Client: The target is the FAS1 domain-containing protein from Blumeria.

Target sequence: MSSTSEEPFPWSDRALSDVIASVRIMNVFAGFTRDFAPIIQRLEDLTQRTTILVPANGSIMSLPRKPWESTKDYKTYGEQAFEGAEGRERARVNLQSFVQAHILPFSPWNEGVKLKTLAENEIWWQLKDEDRFVQPANAEVLDVIRAGNGEIWLLSGVLV

Starting minibinder: MTLEDIKEISENLKEDERFLYIDAKFDYYQYANGSSGRALSKEQLKKKYSKEIYLNGLALFYKYGFFDDIDEEDLEFIDSMLEFIESD

Computed backbone of the complex, before any changes:
């Protein structure tokens, strides 16, 4: 028995989908991922490597504008841009883009390496003092959690 | 209505209406905090969604926010939203 050490990475055998559902401060963003089958299927797939950048619940809930109600769409469609079935589908598509902007189909992710998210935005990170900052949004990384198919980076803000 | 009642509601939400629940919750949050130039008035909120949709939005927040670690600010928000939901 034993003196067997604890796993140095508590979630290293579990898929990203399981880990983000188990971490309290990530549950709002995790819920968004469940609305999009291709995204959740990737996060469940242990054969694909992913870095998912998760804004903390508070960062999402305090946003001054819903991430799915873009100003571009208001300019194009007017004040009723998100009304009715057509408007709801537009909003859902925008939420998908918001989620995709936080997912890199690569892991691990080395400092300074510019990669494209699933939304095709180019991001990189750099150390400032001892903290990681994701650029160009300058979002501070609060924690990094390893899973079986990649890493989860908890952010203090959003990337878009 | 109690937190246990809200938890039970959160376990029975309709999946095809989840986006409406999310939308209603954010609309209420923006109204209650006064932080958005697009925040709806109380009258506009009541016109947009039924009481049930707002209640389900609150319940969805519980499901994702883990009500087990609710602090005083969370309780104030929950109470405020329930009062809004129950008002005419």
């Amino acid at each position: 028995m034993s003196s067997t050490s604890e796993e140095p990475f508590p979630w290293s055998d579990r898929a990203l989908s399981d880990v983000i559902a188990s971490v309290r401060i990530m549950n709002v963003f995790a819920g968004f991922t469940r609305d999009f089958a291709p995204i959740i299927q990737r996060l469940e797939d242990l054969t694909q490597r992913t870095t998912i950048l998760v804004p903390a619940n508070g960062s999402i809930m305090s946003l001054p504008r819903k991430p799915w109600e873009s100003t571009k769409d208001y300019k194009t469609y007017g004040e009723q841009a998100f009304e009715g079935a057509e408007g709801r589908e537009r909003a859902r598509v925008n939420l998908q883009s918001f989620v995709q902007a936080h997912i890199l189909p690569f892991s691990p992710w080395n400092e300074g390496v510019k990669l494209k998210t699933l939304a095709e935005n180019e991001i990189w990170w750099q150390l400032k003092d001892e903290d990681r900052f994701v650029q160009p949004a300058n979002a501070e990384v609060l924690d990094v959690i390893r899973a079986g198919n990649g890493e989860i980076w908890l952010l203090s803000g959003v990337l878009v | 209505m109690t937190l246990e009642d809200i938890k039970e509601i959160s376990e029975n939400l309709k999946e095809d209406e989840r986006f409406l629940y999310i939308d209603a919750k954010f609309d209420y949050y923006q109204y209650a905090n006064g932080s958005s130039g697009r925040a709806l008035s109380k009258e506009q909120l009541k016109k947009k969604y039924s009481k049930e949709i707002y209640l389900n939005g609150l319940a969805l927040f519980y499901k994702y926010g883990f009500f087990d670690d609710i602090d005083e600010e969370d309780l104030e928000f929950i109470d405020s939203m329930l009062e809004f939901i129950e008002s005419d």

Consultant: The structures, and every judgment of whether an edit strengthens, weakens or maintains binding, are computed rather than measured.

Client: What does p.Tyr64Asp do in the binder's helix 4?

Consultant: The modelled interaction stays about the same, so the working design keeps tyrosine. Tyr64 rests against target Asn27 and Gly31. In a shifted pose, aspartate keeps Gly31 and forms a salt bridge with target Arg34, so gains and losses may cancel.

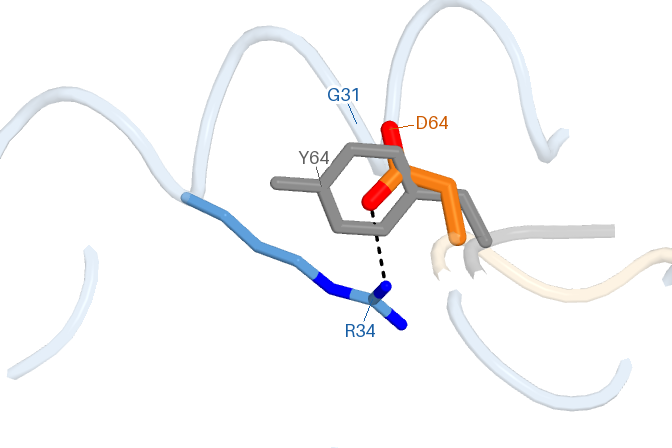
Binder p.Tyr64Asp near target Gly31 and Arg34, with the old side chain gray, the new one orange and target residues blue. These views use one predicted model apiece and draw its polar contacts as dashes; the text goes by what most predictions agree on, which may be fewer bonds.

Client: How about p.Asp27Tyr in helix 2, with p.Ser35Phe and p.Arg38Leu in the following loop?

Consultant: This variant comes out far behind in the prediction and cannot be placed reliably. It gives up the charge that pairs binder Asp27 with target Lys66, and the arginine lying against target Tyr74. Either loss could matter, as could the bulk added near target Pro64.

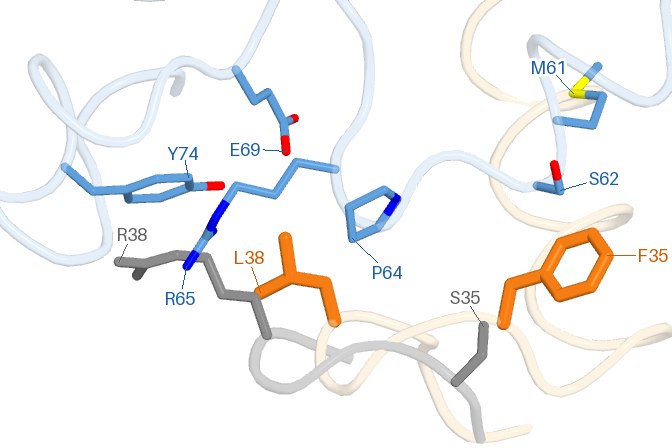
Binder p.Arg38Leu and p.Ser35Phe, with target residues including Met61, Pro64 and Tyr74.

Client: And p.Lys63Met in helix 4?

Consultant: The modelled interaction gets weaker, and the pose is uncertain. Binder Lys63 has no consistent target partner, so contacts do not explain this.

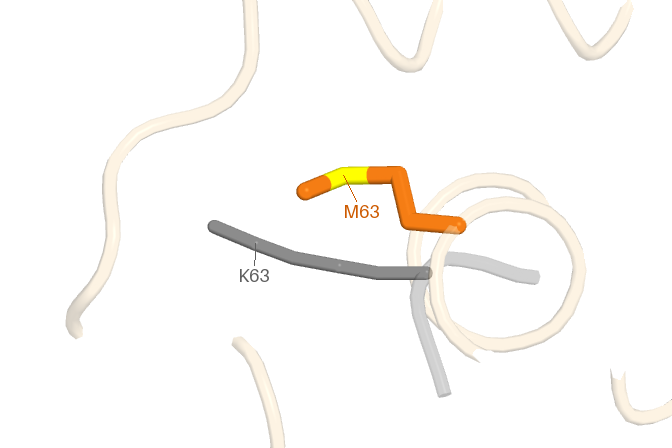
Binder p.Lys63Met, with no target residue close enough to draw.

Client: What happens with p.Arg18Glu in helix 2?

Consultant: It falls behind in the prediction, without a dependable pose. Binder Arg18 forms a salt bridge with target Asp35, and glutamate probably turns that attraction into repulsion.

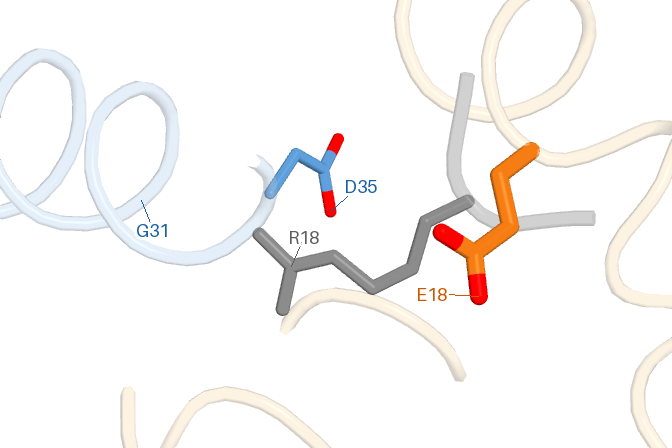
Binder p.Arg18Glu beside target Gly31 and Asp35.

Client: What about its neighbor, p.Phe19Leu?

Consultant: The prediction is roughly level, and phenylalanine stays. Its ring nestles against target Trp68, Ala91 and Leu95, while leucine meets Ala91 and Arg92. A smaller hydrophobic side chain appears adequate in this setting.

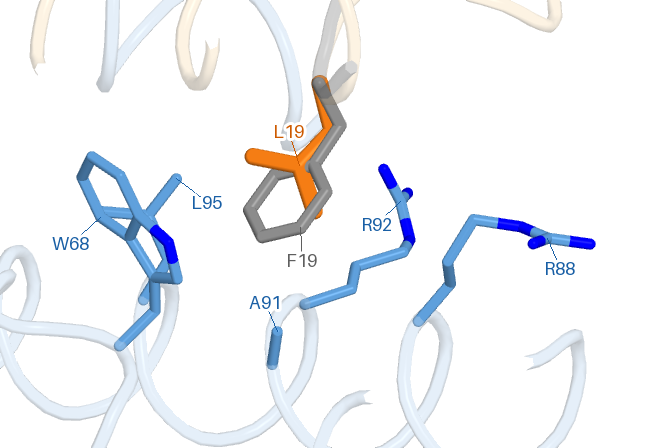
Binder p.Phe19Leu among target Trp68, Arg88, Ala91, Arg92 and Leu95.

Client: How does p.Tyr64Glu fare?

Consultant: The modelled interaction gets stronger, and this becomes the working design. Glutamate keeps tyrosine's contact with target Gly31 and trades Asn27 for Arg34. Its extra reach may suit this positively charged spot better than aspartate's, but it shows no salt bridge here, so the cause is unclear.

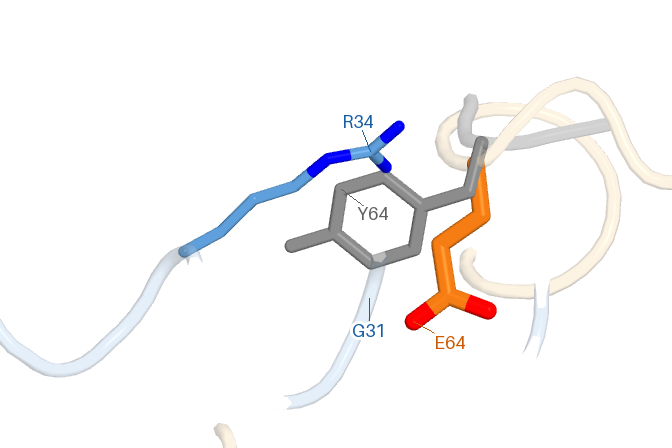
Binder p.Tyr64Glu beside target Gly31 and Arg34.

Client: And p.Gly37Pro, in the loop after helix 2?

Consultant: That comes out behind in the prediction. Both residues only graze target Pro64, so the contacts offer no explanation.

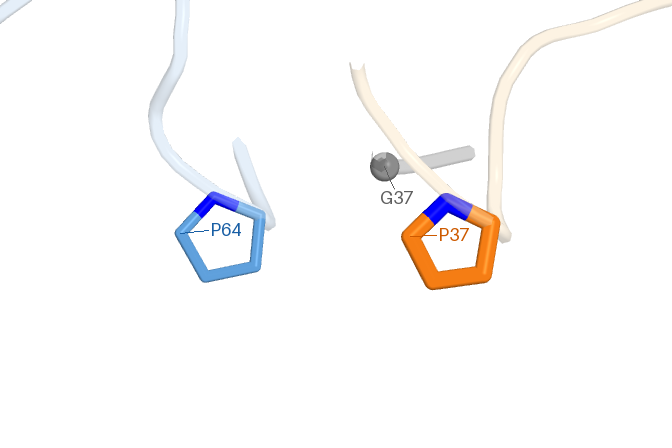
Binder p.Gly37Pro near target Pro64.

Client: What does p.Asp69Glu do in the loop after helix 4?

Consultant: It weakens the modelled interaction. Aspartate brushes target Arg24, whereas the longer glutamate finds no lasting partner. So faint a contact explains little.

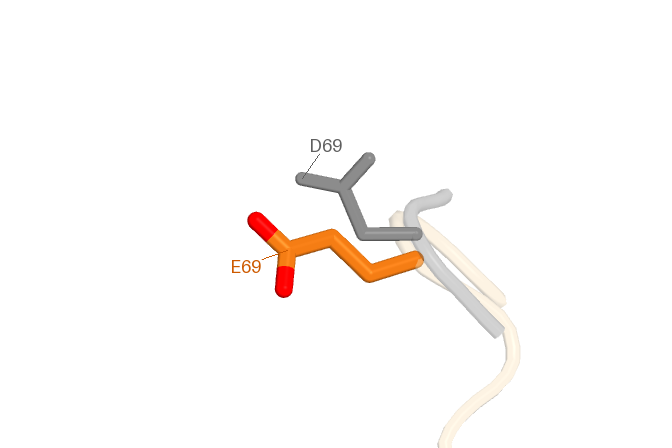
Binder p.Asp69Glu, with no target residue within drawing range.

Client: Suppose helix 2 takes p.Phe19Tyr, p.Ile22Val and p.Phe26Leu together?

Consultant: The modelled interaction gets much weaker, with no trustworthy pose. All three original residues touch target Trp68, and binder Phe26 also reaches target Val28, Phe32, Ile60 and Met61. Shrinking two side chains and adding a hydroxyl probably spoils this hydrophobic fit, though no single edit can be blamed.

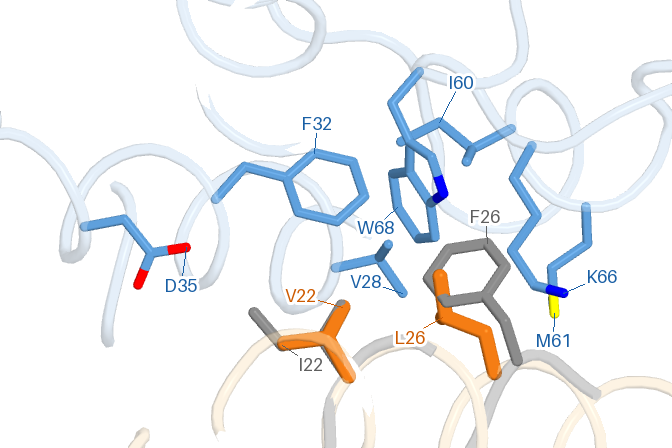
Binder p.Phe26Leu and p.Ile22Val, with target residues including Val28, Phe32, Met61 and Trp68.

Client: What about p.Arg18Lys, p.Leu20Gln and p.Asp27Arg on that helix?

Consultant: Together they land far behind in the prediction, with the placement unresolved. Arginine at binder position 27 may repel target Lys66, the aspartate's partner. Lysine keeps the charge facing target Asp35 but shortens the reach, and glutamine replaces a leucine lying along target Arg88. Their effects cannot be separated.

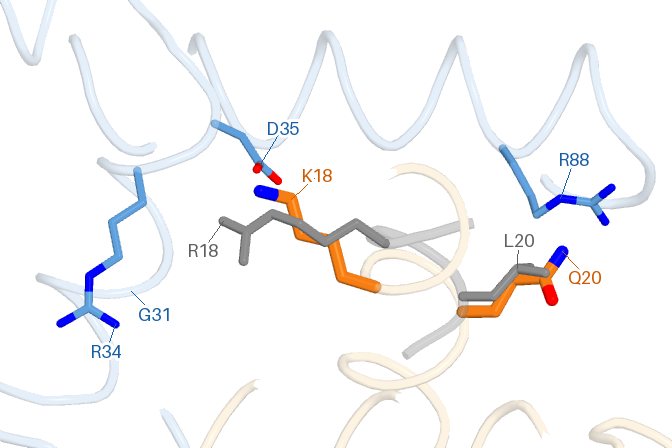
Binder p.Arg18Lys and p.Leu20Gln, overlaid on the earlier pose near target Arg34, Asp35 and Arg88.

Client: And p.Gln30Val, also in helix 2?

Consultant: This variant comes out far ahead in the prediction and becomes the working design. Glutamine only skims target Leu63, while valine sits against target Met61, plausibly a better hydrophobic match. The pose shifts too: binder Tyr29 gains target Val28, binder Asn33 meets Met61 as binder Phe26 leaves it, and binder Arg38 hydrogen-bonds to the Leu63 backbone.

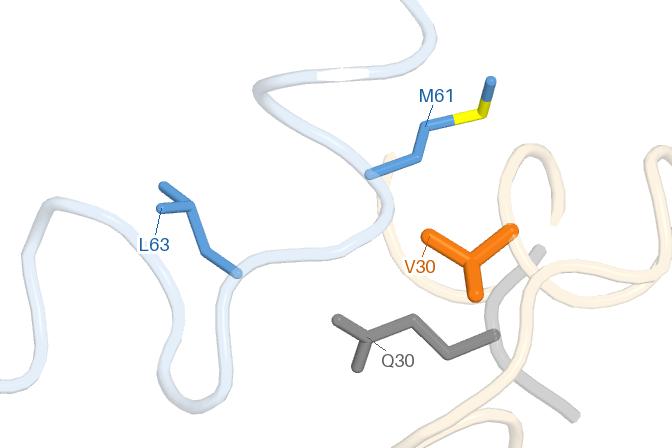
Binder p.Gln30Val beside target Met61 and Leu63.

Client: How do p.Ile22Asn, p.Gly65Phe and p.Asp74Trp fare together?

Consultant: The modelled interaction becomes far weaker, and no reliable pose emerges. Asparagine puts a polar group where isoleucine meets target Trp68, and tryptophan removes helix 5's salt bridge to target Arg24. Phenylalanine may also crowd the binder loop near target Ala21. Any of these could contribute.

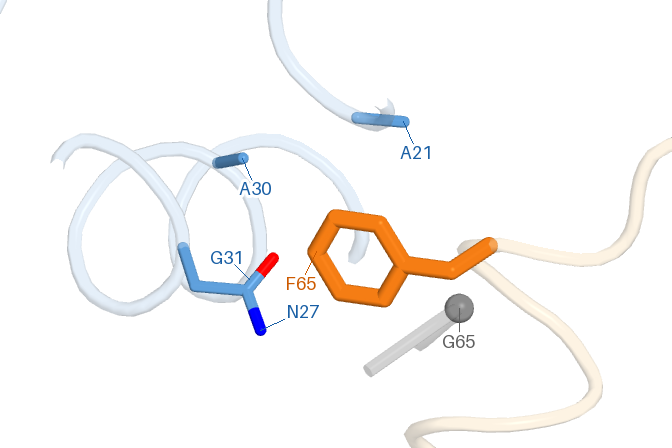
Binder p.Gly65Phe near target Ala21, Asn27, Ala30 and Gly31.

Client: What about p.Ile22Phe, p.Ser35Lys and p.Glu64Asp?

Consultant: The prediction puts them far behind, with an uncertain pose. Larger residues at binder positions 22 and 35 might crowd target Trp68 and Met61, respectively, and aspartate shortens the side chain beside target Gly31 and Arg34. The responsible edit is not isolated.

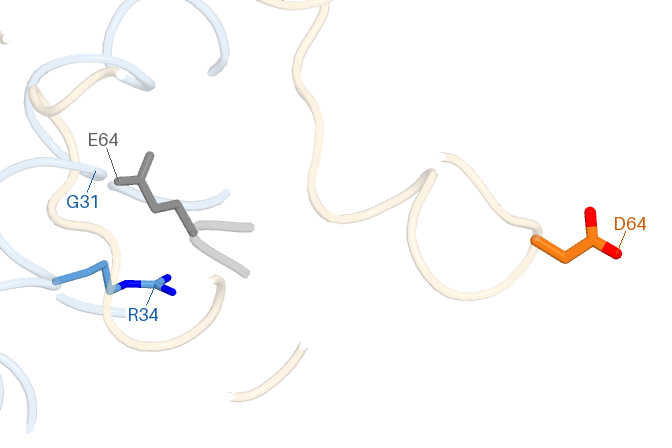
Binder p.Glu64Asp, overlaid on the earlier pose near target Gly31 and Arg34.

Client: And p.Arg18His?

Consultant: The modelled interaction weakens sharply, leaving the placement in doubt. Histidine is shorter than arginine and mostly uncharged, so it probably cannot sustain the salt bridge to target Asp35.

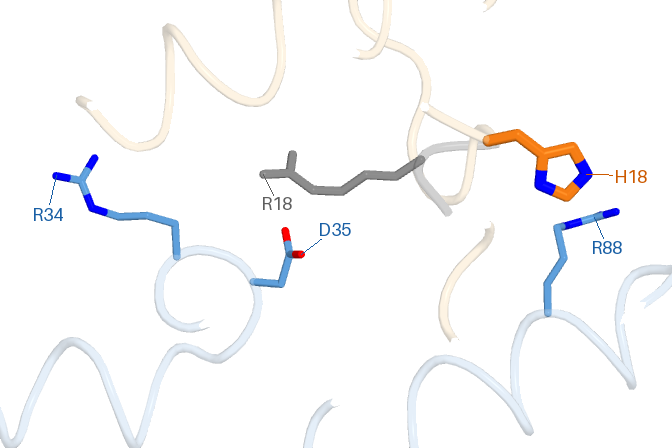
Binder p.Arg18His, overlaid on the earlier pose near target Arg34, Asp35 and Arg88.

Client: What happens when p.Phe19Leu joins p.Ser35Leu and p.Glu73Asp?

Consultant: That variant falls far behind in the prediction. Binder position 19 keeps target Trp68 and Ala91 but loses Arg88, Arg92 and Leu95, and binder Asp23 loses its hydrogen bond to Trp68. The other edited positions have marginal contacts at most. Since p.Phe19Leu alone is neutral in the starting design, its companions or the changed setting may matter.

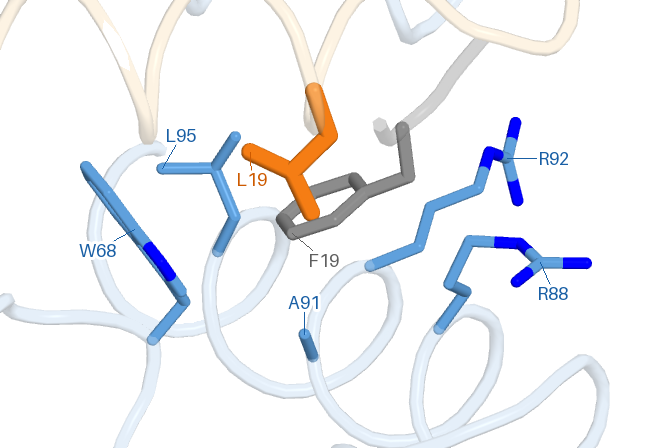
Binder p.Phe19Leu with target Trp68, Arg88, Ala91, Arg92 and Leu95.

Client: How about p.Glu64His?

Consultant: The modelled interaction gets much weaker. Histidine still touches target Gly31 and Arg34, but the backbone hydrogen bond with Arg34 disappears. Losing the negative charge beside that arginine may hurt, even with target Asp35 nearby.

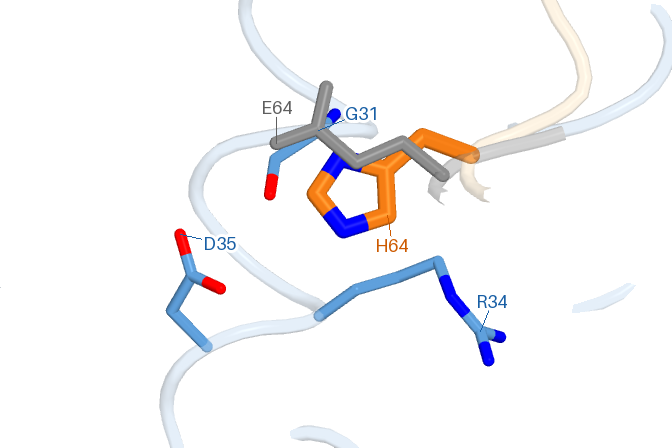
Binder p.Glu64His beside target Gly31, Arg34 and Asp35.

Client: And p.Lys25Phe, p.Val30Gln and p.Gly37Pro?

Consultant: They come out far ahead in the prediction, and all enter the working design. In helix 2, Phe25 meets target Met61, where lysine has no stable contact, while the restored Gln30 gives up that methionine. The pose shifts, binder Pro37 settles against target Pro64, and binder Arg18 hydrogen-bonds to the backbone of target Gly31. Phenylalanine may take over valine's hydrophobic role. Still, proline alone is unfavorable earlier and valine outperforms glutamine, so the credit belongs to the combination.

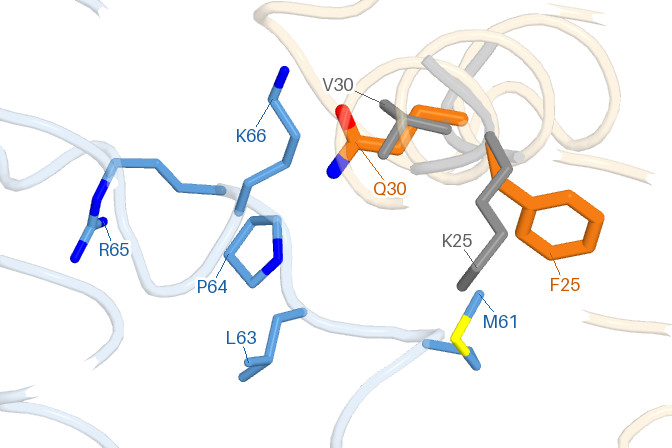
Binder p.Val30Gln and p.Lys25Phe, with target residues including Met61, Leu63 and Pro64.

Client: Which design is best overall?

Consultant: This working design, which is far ahead of the start in the prediction and has a confidently modelled interface. It carries p.Lys25Phe, p.Gly37Pro and p.Tyr64Glu.

Its sequence: MTLEDIKEISENLKEDERFLYIDAFFDYYQYANGSSPRALSKEQLKKKYSKEIYLNGLALFYKEGFFDDIDEEDLEFIDSMLEFIESD

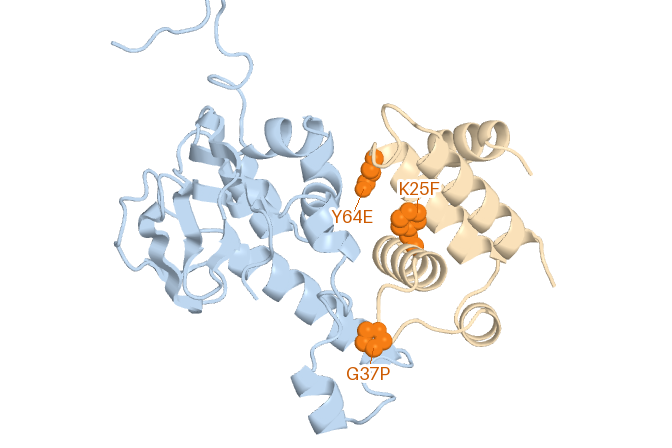
The whole complex, with the target pale blue, the binder pale orange and side chains that differ from the start as orange spheres.

Client: What does this target want from a binder?

Consultant: The predictions favor a hydrophobic face on binder helix 2. Phe19, Ile22 and Phe26 gather around target Trp68, and a nonpolar side chain at binder position 25 or 30 covers target Met61.

Around that core, they favor complementary charges: binder Arg18 for target Asp35, binder Asp23 and Asp27 for target Lys66, binder Glu64 for target Arg34, and binder Asp74 for target Arg24. In the loop, binder Pro37 meets target Pro64, though its value seems to depend on the accompanying edits, and binder Arg38 reaches target Tyr74 and Glu79.

They disfavor glutamate or histidine at binder position 18, histidine at 64, and combinations that disturb the hydrophobic face or remove its flanking salt bridges. Even binder Lys63 and Asp69, with little direct contact, fare better than the replacements tried.